Interviewer: The binder is an antibody Fv, and it covers a largely greasy patch of the molybdopterin synthase sulfur carrier subunit, where strands meet loops and the chain's tail runs past. Here are the sequences.
Target: MIQIKFFASLRESIGTSSLNLEYAGESTVADVAKELFERGEEWRLLEERDVLCAVNQTLCGKDAIVNDGDEIAFFPPVTGG
Starting antibody, VH and VL: VH: EVQLVESGGGLVQPGGSLRLSCAASGFTEDDYQMHWVRQAPGKGLEWVGWILLEFGITDYADSVKGRFTISADTSKNTAYLQMNSLRAEDTAVYYCARFEEDDSYWGQGTLVTVSS VL: DIQMTQSPSSLSASVGDRVTITCRASQDIYHKLAWYQQKPGKAPKLLIYSASDSSSGVPSRFSGSGSGTDFTLTISSLQPEDFATYYCQQLYVSTVTFGQGTKVEIK

Predicted complex (target, then binder):
Amino acid sequence: MIQIKFFASLRESIGTSSLNLEYAGESTVADVAKELFERGEEWRLLEERDVLCAVNQTLCGKDAIVNDGDEIAFFPPVTGG
Amino acid sequence: EVQLVESGGGLVQPGGSLRLSCAASGFTEDDYQMHWVRQAPGKGLEWVGWILLEFGITDYADSVKGRFTISADTSKNTAYLQMNSLRAEDTAVYYCARFEEDDSYWGQGTLVTVSS
Amino acid sequence: DIQMTQSPSSLSASVGDRVTITCRASQDIYHKLAWYQQKPGKAPKLLIYSASDSSSGVPSRFSGSGSGTDFTLTISSLQPEDFATYYCQQLYVSTVTFGQGTKVEIK
């Protein structure tokens, strides 16, 4: 399982602060976000260029590798939507 | 009413240490970044770093990396700036700030003077 | 880090003048730029976010434009209370940077 958390305006727009996703093997943060797009239009906010992410509390790019048991955080830019 | 209040500024010798606090109150959500921004006398604004309070993720300006550490106590809605190996060029008013989509909140600032 | 360069560093203008301040980013920041006003002894105040959107309560004489690397703050008719220093701020990457500031003085 991968735990995913959403902060600030992303949490508000998506409507949840966290969820768990089954690990599907060799994935990046971008691949994990893409898995969520079928849940609804609001989930496509995760592909916006200025959305920040972290894996296991370390800032990273969306090309970072995700392993089983990892925790991913998504949060918006500092100001401006 | 929302408020940010800095404290802990003062006079310190070069090479010394100082810890600043930023207490937040009146915000309905605490899952935004808390920033430190400084301004040397007569100079412009310089971003220092931020912390995502609830999660503890940080980032820093190159000028302070390795010397400054931002931490938080989420039970008190307070961020801290630990400043080590202080230099004269660290002399500034230090603001804490919260940036939301269409607004910004700033404290009053606390003065740090690094001098012999 | 993204360098933000403001021009001019200072200017003098009369009440009623149109004032234009520019900000250039060292790389594409799309629309992720804010403008701040700071008066002596005060914390900065947000004027413009997302390059062109006005913050609540900001007078309509303040406007922002631009995208990519070149941005402009315009004061259409300078008022006595607009005597201040203005800063641009990029918010595209995790490391925030400000321009060096533009001091607006009244003649």
What does that surface offer?

Designer: Numbering each chain straight through from its first residue, the target's F7, L52, A54, L59 and F75 make an oily area. Charges sit around it: K5, R11, R49, D50 and E71. The tail, P76 to G81, adds small side chains and exposed backbone. In the starting model, VH covers most of the oily area, while VL reaches R49, D50 and the tail. Both the structures and the binding effects here are computed estimates, and only experiments could confirm them.

Interviewer: The first round is Q89L in VL. Does this mutation impair binding?

Designer: Q89 is in CDR-L3 and has no steady contact with the target. No, binding is predicted to be preserved, at about the same level, so the starting design stays the best design so far. L89 finds no steady contact either. Swapping a polar side chain for an oily one probably matters little where neither meets the target.

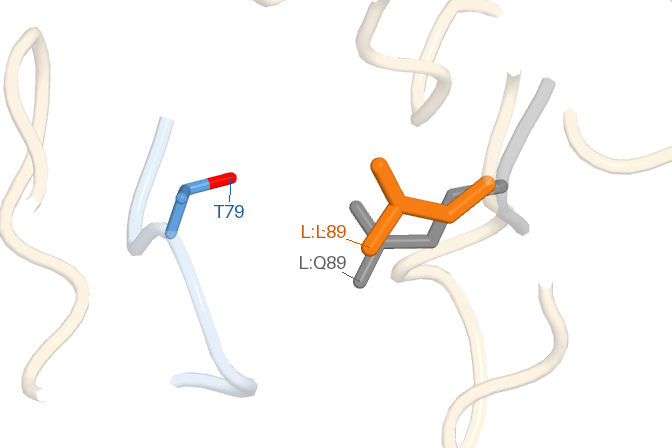
Q89L in VL, with the old side chain gray, the new one orange and the target's T79 blue. Here and below, any dashes link polar atoms that lie close in one sampled model; a bond that most other predictions lack is treated as absent in the text.

Interviewer: Next, three mutations together: W50F/F99Y in VH with Y92R in VL. How do you rate the set: helps, hurts or neutral?

Designer: W50, in CDR-H2, lies against the target's L59 and F75. F99, in CDR-H3, touches V78, and Y92, in CDR-L3, touches D50. The set hurts, according to the predictions, and it is dropped. The model of this variant is too uncertain to read new contacts from, so I can't give a structural reason or say which mutation is to blame.

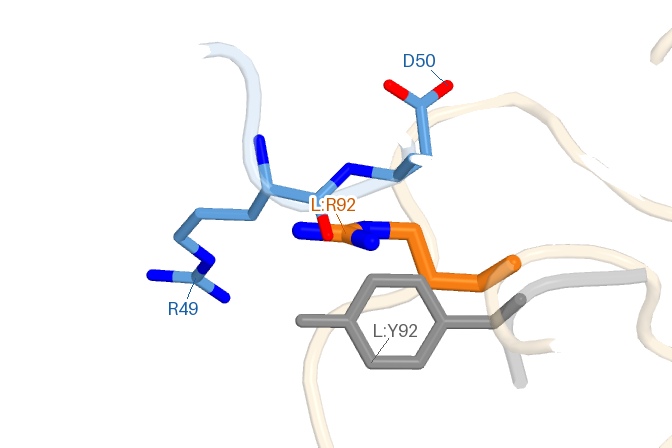
Y92R in VL, near R49 and D50 of the target.

Interviewer: Now E29W/Q33Y in VH. If that were the only difference from the best design so far, would binding stay the same?

Designer: Both are in CDR-H1. E29 pairs its negative charge with the target's R11, while Q33 only grazes F75, P76 and V78. No, binding is predicted to increase, and both mutations are carried forward. W29 has no steady contact, so the salt bridge from that position is gone. Y33 hydrogen-bonds to the backbone of P76 and rests on P77 and V78. The broad aromatic ring of Y33 may suit the tail, but the two mutations are never separated, so the credit stays shared.

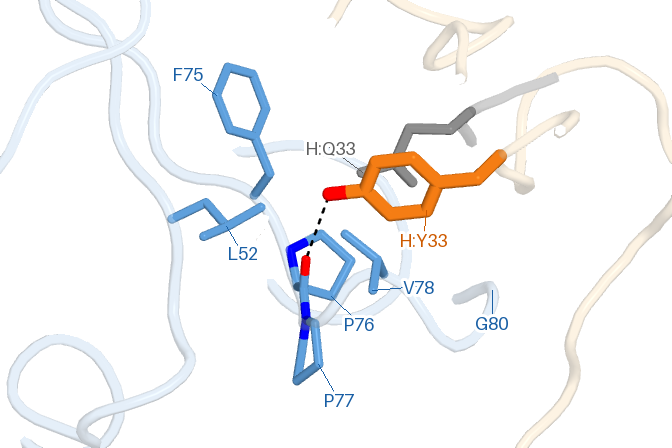
Q33Y in VH, beside L52, F75, P76, P77, V78 and G80 of the target.

Interviewer: On that new background comes L91Y in VL. Is binding impaired?

Designer: L91, in CDR-L3, sits against V78 and T79 in the target's tail. Not at all; the predictions have it enhanced, and Y91 is kept. The new side chain contacts P77 and T79. Over in VH, D31 regains its contacts with F7 and the backbone of A8, and Y32 touches A8 again. A plausible reason is that a larger aromatic side chain covers the tail better than leucine does.

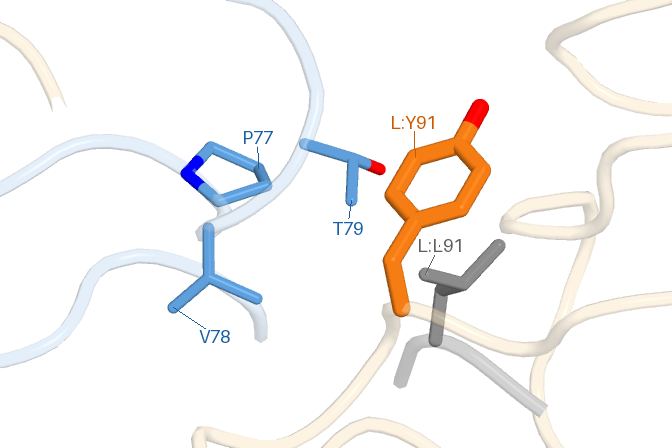
L91Y in VL, against P77, V78 and T79 of the target.

Interviewer: L52F in VH: helps, hurts or neutral?

Designer: L52, in CDR-H2, already lies on the target's F7 and F75. It helps, on the computed ranking, and F52 joins the best design so far. F52 holds both phenylalanines and adds P76. Nearby, E54 now touches F7 and forms a salt bridge with R11, though D31 and Y32 lose the contacts they had just regained. The likely reason is size and aromaticity: a phenylalanine offers more surface to an oily, ring-rich spot.

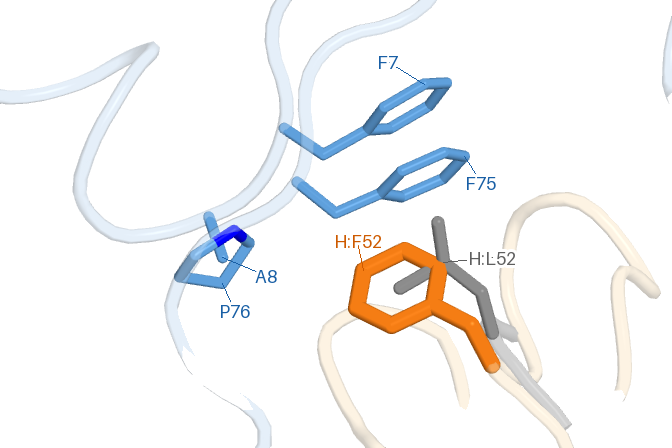
L52F in VH, at F7, A8, F75 and P76 of the target.

Interviewer: Then M34L in VH. Would binding remain the same with only this change?

Designer: M34 is in CDR-H1 but has no steady contact with the target. Yes, it is predicted to remain about the same, and the best design so far keeps M34. L34 doesn't reach the target either. One oily side chain replaces another away from the interface, which probably explains the lack of effect.

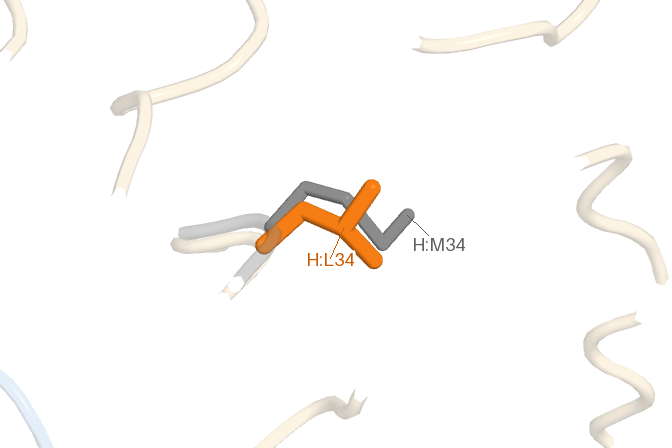
M34L in VH, where no target residue is close enough to be drawn.

Interviewer: The next round combines D31F, Y33S and D59S, all in VH. Is binding impaired?

Designer: D31 forms a salt bridge with the target's R11. Y33 hydrogen-bonds to the backbone of P76 and covers P76, P77 and V78. D59, in CDR-H2, leans on L59. Yes, impaired, and by a large margin in the predictions, so none of the three is kept. F31 still touches R11 but has no charge to pair with it. S33 keeps only a hydrogen bond, now to the backbone of V78, and S59 has little hold on L59. Lost charge pairing and lost aromatic surface could both contribute, but the round can't divide the blame.

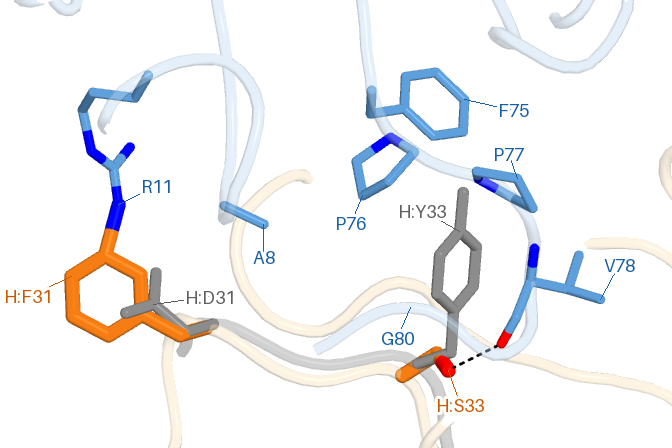
D31F/Y33S in VH, around A8, R11, F75, P76, P77, V78 and G80 of the target.

Interviewer: W50P in VH, on its own this time. Your rating?

Designer: W50 now spans L52, L59 and V78 on the target. It hurts, and the predicted loss is large, so W50 stays. P50 makes no steady contact at all. The simplest inference is that a small ring can't replace tryptophan's broad surface. Proline also restricts the backbone, which may disturb the loop.

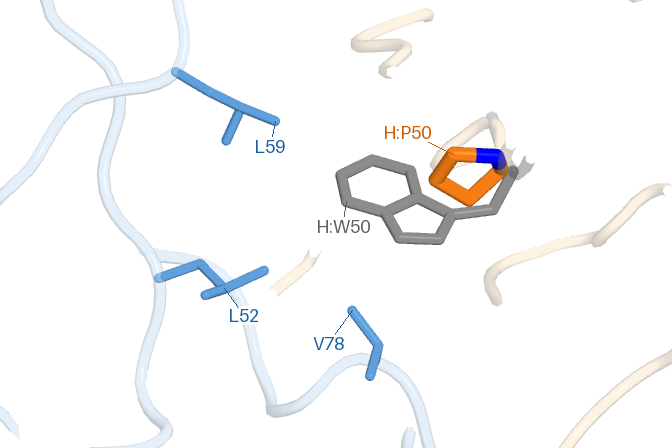
W50P in VH, facing L52, L59 and V78 of the target.

Interviewer: F52V in VH returns to a position that has already changed once. Would binding stay the same?

Designer: F52 touches F7, F75 and P76. No, it is predicted to decrease, and by a lot, so F52 stays. V52 reaches only F75. E54 also loses F7 and its salt bridge with R11, while D31 and Y32 recover their contacts with F7 and A8. Valine is oily but small and has no ring, so it probably leaves much of this spot uncovered.

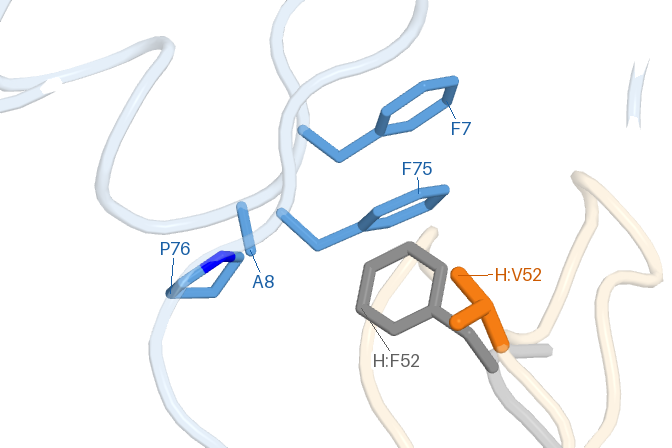
F52V in VH, at F7, A8, F75 and P76 of the target.

Interviewer: What about F55L in VH? Does that impair binding?

Designer: F55, in CDR-H2, reaches five target residues: F7, Q57, E71, A73 and F75. Yes, the predictions show it plainly impaired, and F55 is retained. L55 holds on to F7 alone, and E54 loses its salt bridge with R11. As at position 52, a smaller side chain without a ring seems unable to cover the same ground.

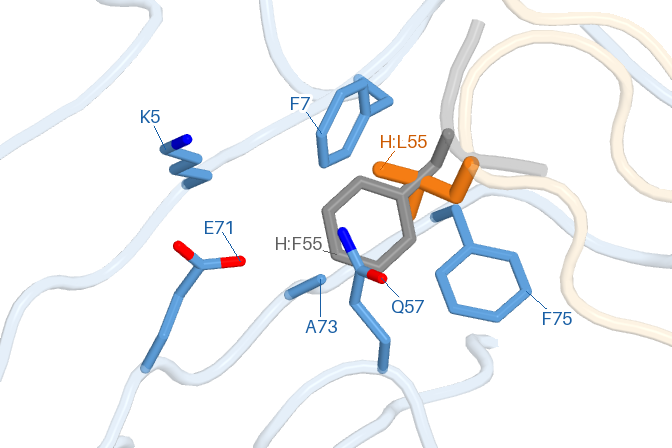
F55L in VH, among K5, F7, Q57, E71, A73 and F75 of the target.

Interviewer: Two positions along, I57T in VH. Helps, hurts or neutral?

Designer: I57 contacts T58, L59 and F75. Neutral, as far as the predictions can tell, and the best design so far is unchanged. T57 keeps L59 and F75 and hydrogen-bonds to the backbone of Q57, but E54 loses both F7 and R11. The new polar contact may offset the smaller oily surface.

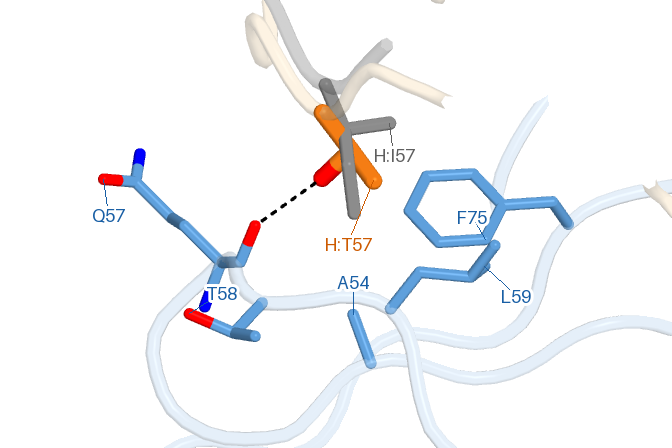
I57T in VH, near A54, Q57, T58, L59 and F75 of the target.

Interviewer: Another set of three: F55Y in VH with Y30Q/V96I in VL. If these were the only differences, would binding remain the same?

Designer: F55 still has its five contacts. Y30, in CDR-L1, hydrogen-bonds to R49, and V96, in CDR-L3, touches V78. No, binding is predicted to increase, and all three mutations are carried forward. Y55 keeps F7, Q57, A73 and F75 and adds a hydrogen bond to E71. Q30 has no steady contact, and I96 only skims the tail. Elsewhere, E101 of VH and Y36 of VL gain hydrogen bonds to G80 and G81, while K32 of VL loses its salt bridge with D50. Tyrosine may help by keeping the ring and adding a polar group near E71, but nothing isolates it from its two partners.

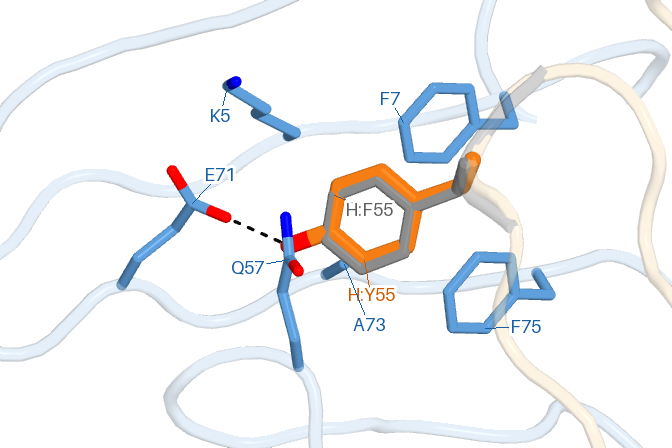
F55Y in VH, among K5, F7, Q57, E71, A73 and F75 of the target.

Interviewer: Y55E in VH then tests that same position. Is binding impaired?

Designer: Y55 has the contacts just described, including the hydrogen bond to E71. Yes, severely, by the computed ranking, so Y55 stays. E55 keeps F7 and F75 and hydrogen-bonds to Q57, but it places a negative charge close to the target's own E71. Repulsion between like charges, together with the lost ring, is the likely reason.

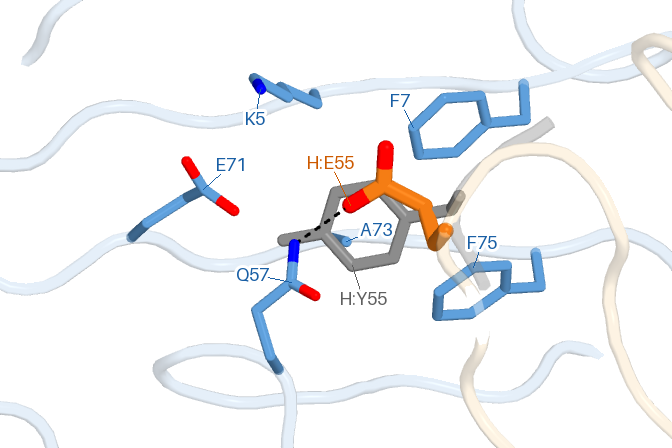
Y55E in VH, among K5, F7, Q57, E71, A73 and F75 of the target.

Interviewer: K32R/Y91D in VL: how do you rate the pair?

Designer: K32, in CDR-L1, has no steady contact at this stage, and Y91 covers T79 and G80. The pair hurts, the predictions say, and neither mutation is kept. R32 does form a salt bridge with D50 and a hydrogen bond to T79, and D91 hydrogen-bonds to T79 too. These polar gains apparently don't repay the loss of tyrosine's aromatic surface, although the two mutations were not tried apart.

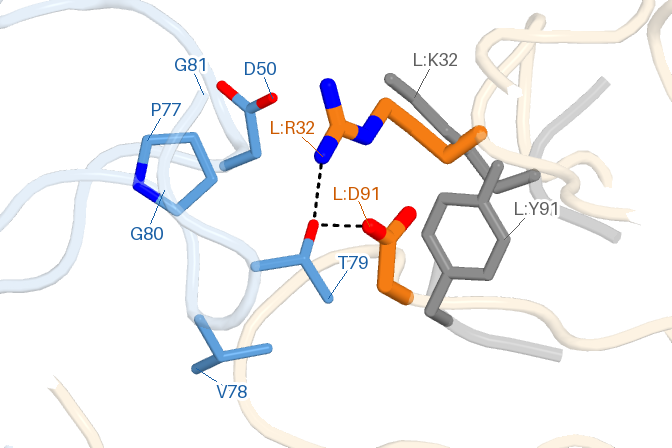
K32R/Y91D in VL, near D50, P77, V78, T79, G80 and G81 of the target.

Interviewer: And D103T in VH. Would binding remain the same?

Designer: D103, in CDR-H3, only just reaches G81. Yes, it is predicted to stay about the same, and D103 remains. T103 has the same slight contact, so losing the charge probably matters little at this edge.

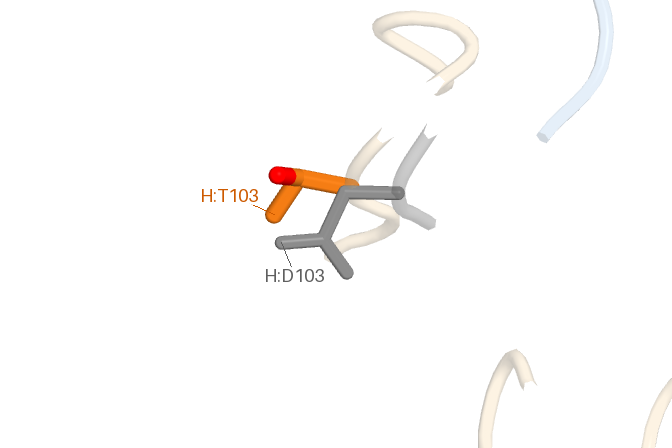
D103T in VH, where no target residue is close enough to be drawn.

Interviewer: F99D in VH is also in CDR-H3. Does it impair binding?

Designer: F99 rests on G80. Yes, impaired, according to the predictions, so F99 stays. Yet D99 gains contacts: it touches V78 and T79 and hydrogen-bonds to T79 and to the backbone of T79, G80 and G81. E101 loses its backbone hydrogen bond with G80. The contacts alone don't explain the result; the cost of burying a charge is one possibility.

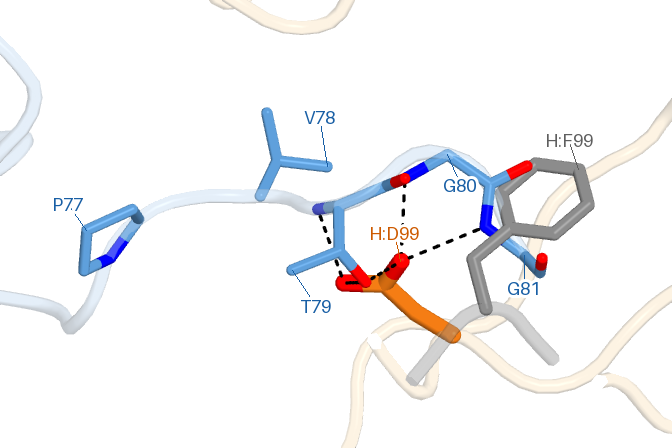
F99D in VH, beside P77, V78, T79, G80 and G81 of the target.

Interviewer: So which design ends up best overall?

Designer: The one that took in F55Y/Y30Q/V96I. It carries E29W, Q33Y, L52F and F55Y in VH, and Y30Q, L91Y and V96I in VL. It is predicted to bind far better than the starting antibody.
Final antibody, VH and VL: VH: EVQLVESGGGLVQPGGSLRLSCAASGFTWDDYYMHWVRQAPGKGLEWVGWIFLEYGITDYADSVKGRFTISADTSKNTAYLQMNSLRAEDTAVYYCARFEEDDSYWGQGTLVTVSS VL: DIQMTQSPSSLSASVGDRVTITCRASQDIQHKLAWYQQKPGKAPKLLIYSASDSSSGVPSRFSGSGSGTDFTLTISSLQPEDFATYYCQQYYVSTITFGQGTKVEIK

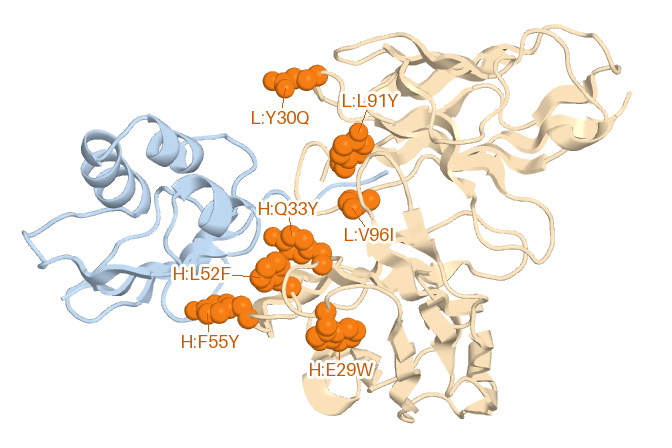
The whole final complex, with the target pale blue, the binder pale orange and the side chains that differ from the start shown as orange spheres.

Interviewer: What does this target want from a binder?

Designer: The predictions favor large aromatic side chains from CDR-H2 over the oily area. W50 covers L52, L59 and V78, F52 covers F7, F75 and P76, and an aromatic at 55 spans F7 to F75. Proline at 50, valine at 52, and leucine or glutamate at 55 all lose ground when tried alone. Tyrosine at 55 looks attractive beside E71, though its gain came in company; an acid there is best avoided.

Along the tail, the predictions favor tyrosine at VL 91, which beat leucine on its own, and phenylalanine over aspartate at VH 99. Tyrosine at VH 33 looks useful, but it was only ever changed alongside other positions. An acid at VH 31 suits R11 on charge grounds, with the same caution.

Position 57 of VH accepts isoleucine or threonine. VH 34 and 103 and VL 89 tolerated the single swaps tried, so they look like poor places to seek large gains. And new polar contacts don't guarantee a better prediction, as F99D shows.